Minibinder design against a Cellulomonas lactococcin 972 family bacteriocin

The target is a lactococcin 972 family bacteriocin from Cellulomonas.

Target sequence: MHSRRTITTLTLSAALALGGLTAATPAQAYDYLHDGVRIRSEPYTYAGVVGAGYPGQGAERLGLRQGSTYSYSNQWGTGTSSLWARNRNLVTGAVGWSGSFLIS

Starting binder: QEEEEEEEEEELLERALRKLRELLQEALEKGLFDVETLLERVREFMRENDLTIDEMMFVGQEVAREGKKKMPRKAEKFWEVVKRIQRELERLQ

In silico complex, binder last:
Amino acid sequence: MHSRRTITTLTLSAALALGGLTAATPAQAYDYLHDGVRIRSEPYTYAGVVGAGYPGQGAERLGLRQGSTYSYSNQWGTGTSSLWARNRNLVTGAVGWSGSFLIS
Amino acid sequence: QEEEEEEEEEELLERALRKLRELLQEALEKGLFDVETLLERVREFMRENDLTIDEMMFVGQEVAREGKKKMPRKAEKFWEVVKRIQRELERLQ
């Protein structure tokens, strides 16, 4: 992007940065399914909260583990599960555990 | 010791889920939607690998979601089969 400094009028530079970030930023594969999905230090409903996820922020799945039981309701159904996902919030960078069915 | 056992269990789970994904992906791609046949294959695989129904459902959702991008009608039929398998597995518990 050596030529950005020359043509990027200040406004175009912001637009090119967004476009370049889109090209360099991985497409969101996953997302949080409701406001305030807790991101916890361990895969248990009583574990400390280290962050939260909101629809539109995006989530990267890092691993799966069985933990405590939680309730969910999503486009696939309503129920309970003990399957947790280690995840990274793509906006905040928080890493931790959330109920797997709370992330799409 | 306890930490080491948890890491080993996570690796085994991830390996088993990848294999189940391959099984289910083949079923979707080839249109192998006979519920009784697929149920028996899935049930045996789950027993051999100590998988739970919600682990199977996670993989089924991933395969269906990915399949909708390339084969939307097949993916819809596949998802209906997965839901029937889920109900049958729950009934047999």

Nothing here is measured in a lab: all structures and outcomes are computed predictions.

Round 1 puts Asp54Glu into the starting binder, and predicted binding is far worse than for this template (the best design so far). Asp54, in the binder's third helix, hydrogen-bonds to the target's Gln66 and Ser81 and to the backbone of its Ser82. With glutamate, the complex cannot be placed reliably. The charge is the same, so the extra methylene probably carries the carboxylate past its partners.

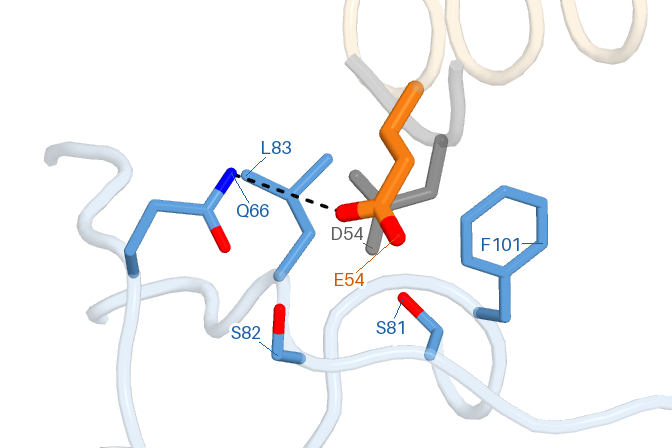
Asp54Glu, with the old side chain in gray, the new one in orange, and target residues including Gln66, Ser81 and Ser82 in blue. Only one of the repeated predictions is pictured each time, with dashes for its possible hydrogen bonds; the text counts only contacts that most of the models share.

In round 2, Gln61His is a large predicted loss for binding. The binder's Gln61, also in helix 3, rests against the target's Trp76 and Phe101. Histidine keeps only Trp76, and the binder shifts, bringing its Phe58 against the target's Ser100. A rigid ring may suit this aromatic patch less well than a flexible amide.

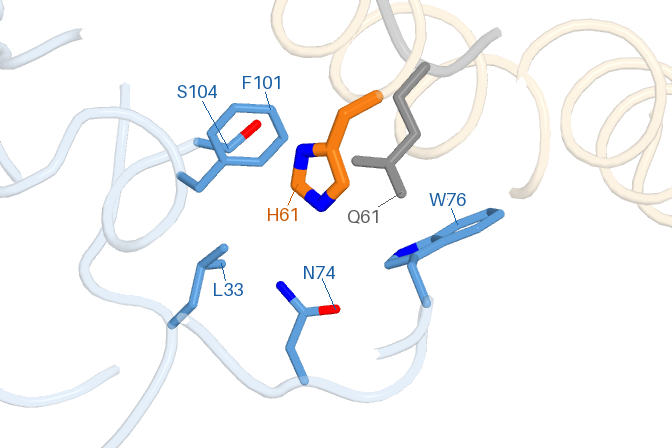
Gln61His beside the target's Trp76 and Phe101.

Round 3 alters the binder by Asp54Asn, which greatly loosens its modelled grip. No dependable arrangement takes the place of the hydrogen bonds to the target's Gln66, Ser81 and Ser82. Asparagine keeps the size but swaps an accepting oxygen for a donor and drops the charge, so the site seems to need the carboxylate as well as the length.

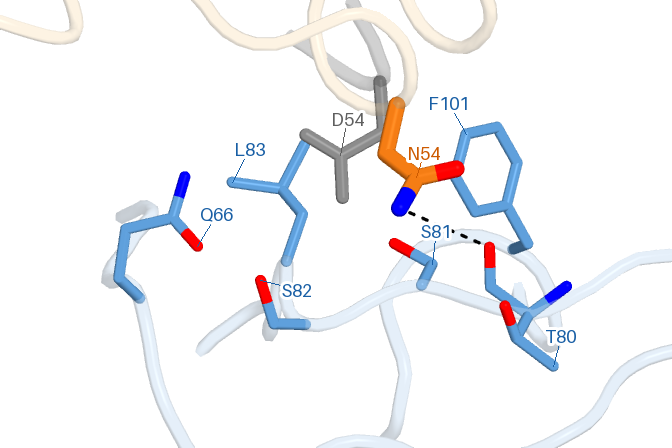
Asp54Asn among the target's Gln66, Ser81 and Ser82.

Relative to the template, Glu55Gln in round 4 sharply weakens the predicted association. The binder's Glu55, in helix 3, hydrogen-bonds to the target's Gln66 and lies against its Leu83. The glutamine variant has no clear binding position despite its similar shape, suggesting that a charged acceptor matters here too.

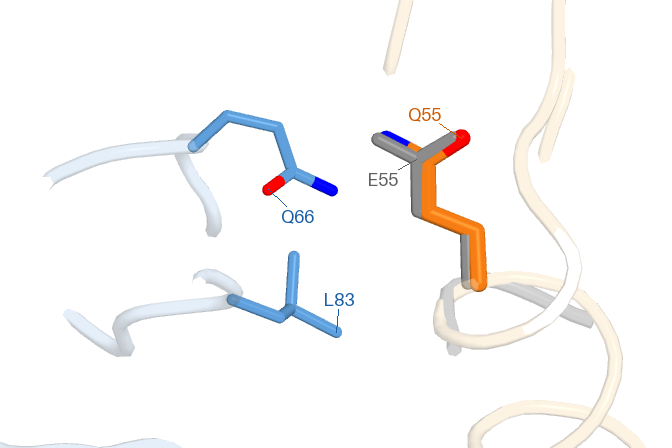
Glu55Gln laid onto the template's pose, with the target's Gln66 and Leu83.

With Glu62Ile in round 5, the binder is expected to grip the target much worse. Its Glu62, further along helix 3, both touches and hydrogen-bonds to the target's Tyr30. Isoleucine offers no hydrogen-bonding group, which may be why the complex becomes uncertain.

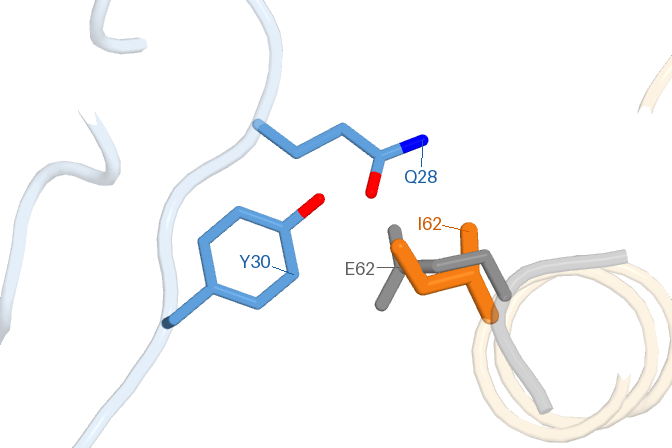
Glu62Ile near the target's Gln28 and Tyr30.

Round 6 tries Leu17Met, and computed binding falls well below the template's. Leu17, in the binder's first helix, only grazes the target's Leu64, and methionine makes no consistent contact. The binder moves, bringing its Glu2 and Glu5 to the target's Arg65. Meanwhile its Thr52, Phe58 and Trp79 lose contact with the target's Gln66, Arg61 and Trp76, respectively. Leucine may therefore help seat the helices while contributing little directly.

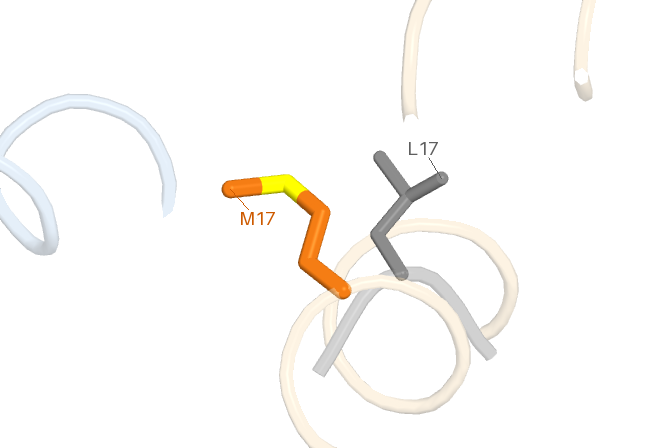
Leu17Met, with the old binder laid onto the new pose and no target residue close enough to draw.

Leu17Lys, in round 7, is a heavy loss for predicted binding. It replaces the faint contact with the target's Leu64 by a positive charge near the target's Arg61. The binder again shifts, its Glu2 and Glu5 pairing with the target's Arg65 while its Thr52 and Trp79 lose their contacts. Repulsion may contribute, but neutral methionine does similar harm, so removing leucine is the likelier shared cause.

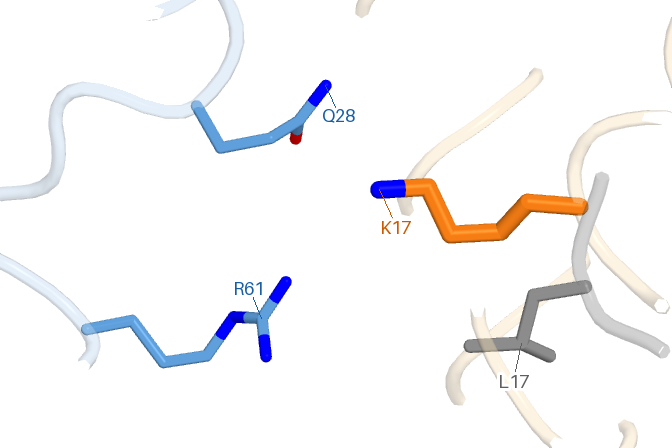
Leu17Lys near the target's Gln28 and Arg61, with the old binder laid onto the new pose.

Round 8 introduces Asp54Leu, and the modelled hold becomes far looser. Leucine branches like aspartate but cannot hydrogen-bond through its side chain to the target's Gln66, Ser81 or Ser82. No trustworthy complex emerges, as might be expected for a hydrocarbon in a polar site.

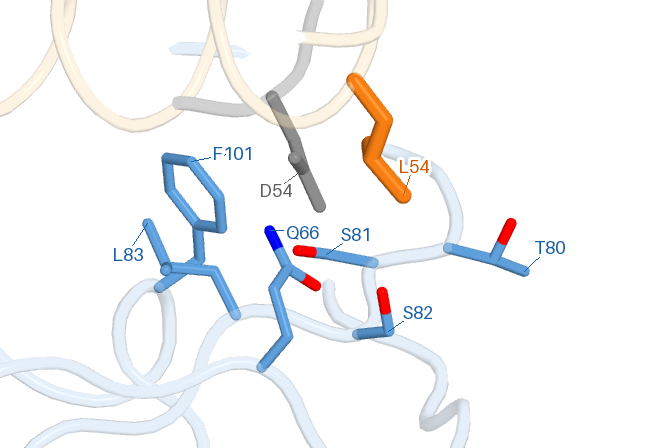
Asp54Leu laid onto the template's pose, with the target's Gln66, Ser81 and Ser82.

In round 9, Asp54Gln leaves the predicted association much weaker than the template's, with no settled pose. Glutamine combines the extra length of glutamate with the neutrality of asparagine, and either difference seems enough to upset the bonds around the target's Ser81.

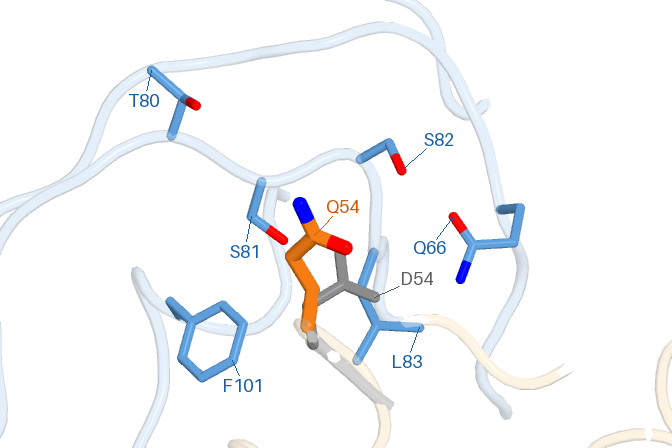
Asp54Gln among the target's Gln66, Ser81 and Ser82.

With Gln61Asp in round 10, the binder's computed grip is far poorer. Where glutamine lies against the target's Trp76 and Phe101, aspartate leaves the docking unresolved. A shorter, charged side chain probably covers these rings poorly and is costly to shield from water.

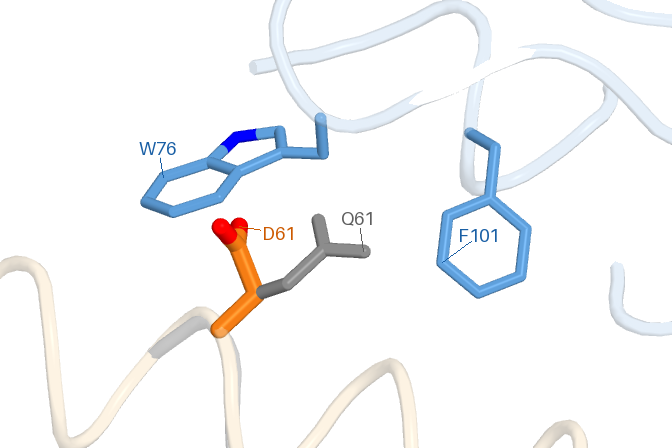
Gln61Asp laid onto the template's pose, with the target's Trp76 and Phe101.

Round 11 tests Asp54Thr, for which binding is predicted to be far worse than the template's. The binder's position is again uncertain. A single hydroxyl presumably cannot stand in for a carboxylate shared among the target's Gln66, Ser81 and Ser82.

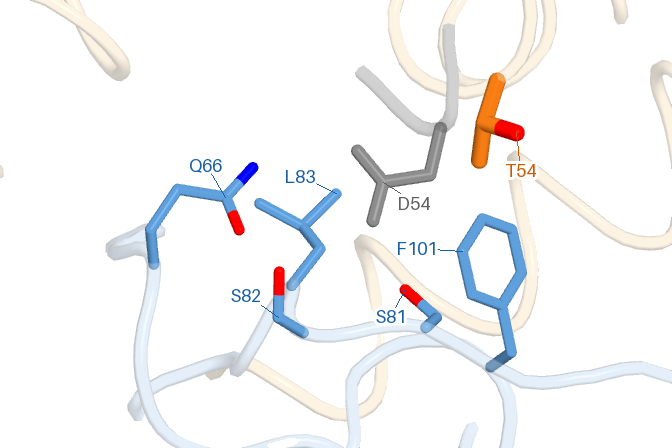
Asp54Thr laid onto the template's pose, with the target's Gln66, Ser81 and Ser82.

Trp79Ile, in round 12, is a major predicted loss for binding. Trp79, in the binder's fourth helix, leans on the target's Trp76, and the isoleucine variant yields no reliable complex. Isoleucine is also hydrophobic, so the size or flat face of the indole likely matters.

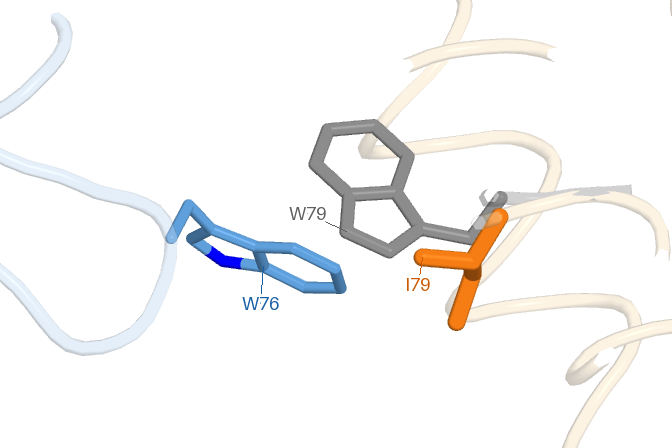
Trp79Ile laid onto the template's pose, with the target's Trp76.

Round 13 alters the binder by Thr52Arg, and its predicted grip tightens. Thr52, in the binder's loop before helix 3, hydrogen-bonds to the target's Gln66. Arginine lies along Gln66 and reaches on to hydrogen-bond with the target's Ser82. The pose adjusts, and the binder's Glu6, Glu14 and Phe58 gain packing against the target's Arg65, Leu64 and Ser100, respectively. A long side chain with a donor tip seems well suited to this polar edge. This variant becomes the template.

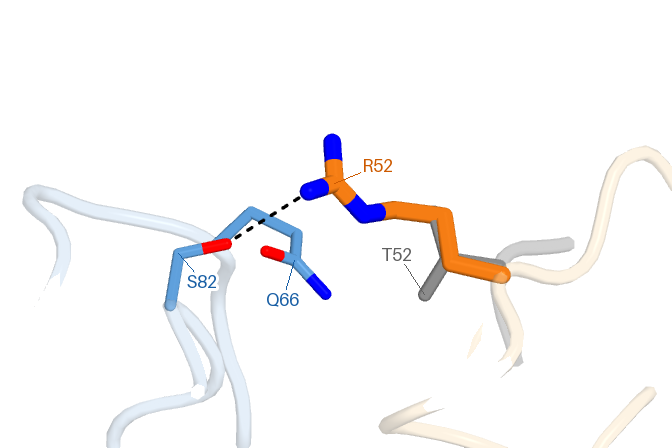
Thr52Arg beside the target's Gln66 and Ser82.

Relative to the new template, Arg65Lys in round 14 strengthens the modelled association. The binder's Arg65, in helix 3, now touches the target's Trp76 and hydrogen-bonds to its Ser104; lysine keeps only Trp76. The binder's Glu62 gains packing on the target's Tyr30 but loses a salt bridge to its Arg61, and the recent Glu14 and Phe58 contacts lapse. With more contacts lost than gained, they do not readily explain the improvement. The mutation joins Thr52Arg in the template.

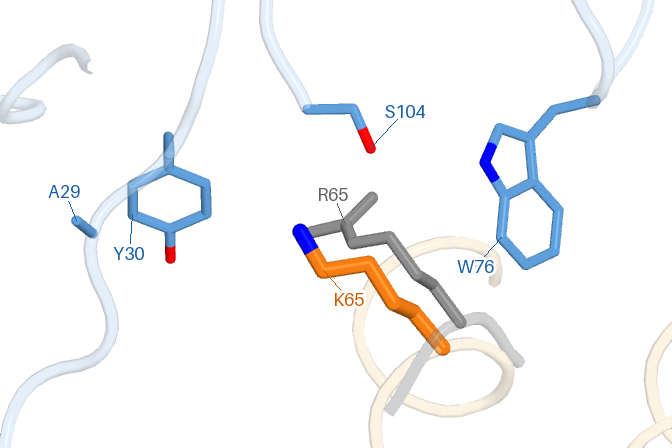
Arg65Lys near the target's Tyr30, Trp76 and Ser104.

With Gln61Trp in round 15, the binder is predicted to grip much worse. In this template Gln61 touches only the target's Trp76, whereas tryptophan also reaches its Leu33, Phe101 and Ser104. The binder shifts and gains a few other contacts, but its Arg52 loses a hydrogen bond to the target's Gln66. The bulky ring may displace helix 3, which would fit a position that also disfavors histidine and aspartate.

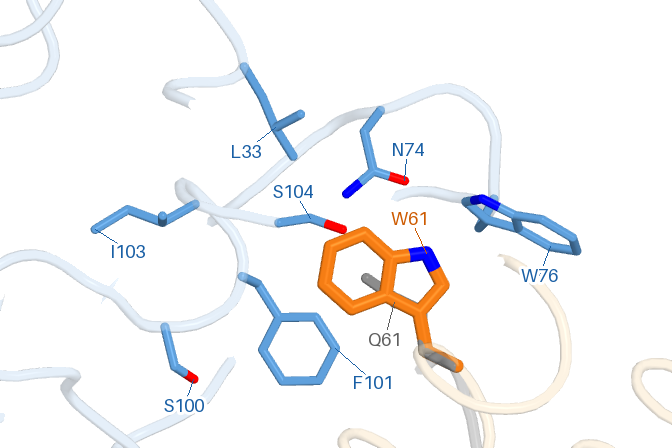
Gln61Trp among the target's Leu33, Trp76, Phe101 and Ser104, with the old binder laid onto the new pose.

Round 16 brings Glu90Ser, and predicted binding is about equal to the template's. Neither side chain, late in the binder's fourth helix, makes lasting contact with the target. A few contacts appear elsewhere, including a salt bridge from the binder's Glu14 to the target's Arg61, without clear benefit. The mutation is not kept.

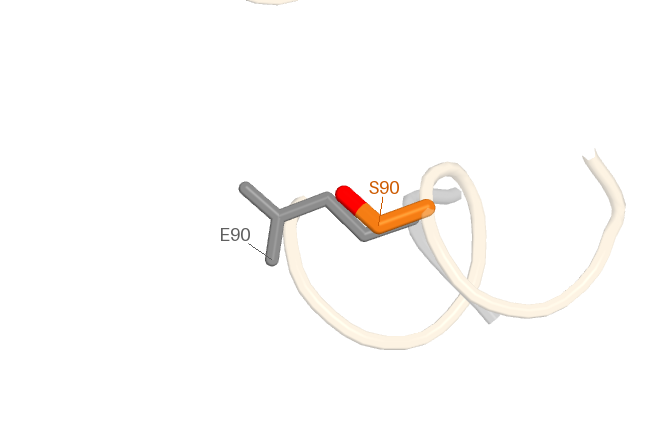
Glu90Ser, with no target residue close enough to draw.

The best design overall carries Thr52Arg and Arg65Lys. It has a confidently modelled interface and is predicted to bind far better than the starting binder.

Final binder: QEEEEEEEEEELLERALRKLRELLQEALEKGLFDVETLLERVREFMRENDLRIDEMMFVGQEVAKEGKKKMPRKAEKFWEVVKRIQRELERLQ

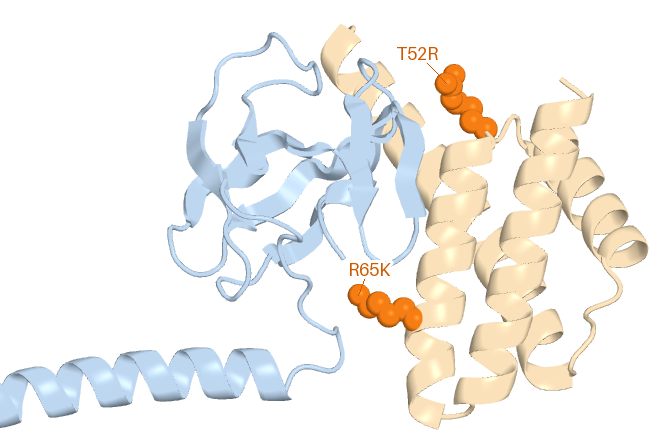
The final complex, with the target in pale blue, the binder in pale orange, and the mutated side chains as orange spheres.

Against the target's Gln66, Ser81 and Ser82, the predictions favor a precise polar cluster on the binder: a short carboxylate at 54, glutamate at 55 and a long donor, arginine, at 52. Around the target's Trp76 they favor glutamine at 61, lysine over arginine at 65 and a broad aromatic at 79. The target's Tyr30 appears to want a hydrogen-bonding partner at binder position 62.

The binder's Phe58 lies against the target's Arg61, Leu64, Leu83 and Phe101, while its Glu6 and Glu10 pair with the target's Arg65 and its Leu13 meets the target's Leu64. None of these binder positions is mutated, so their importance is inferred from the model alone.

The predictions argue against lengthening or neutralizing the binder's Asp54, removing the acid at 55 or 62, placing a ring or a short acid at 61, shrinking Trp79, or replacing Leu17, however small its contact. They also caution against choosing side chains simply because they touch more of the target.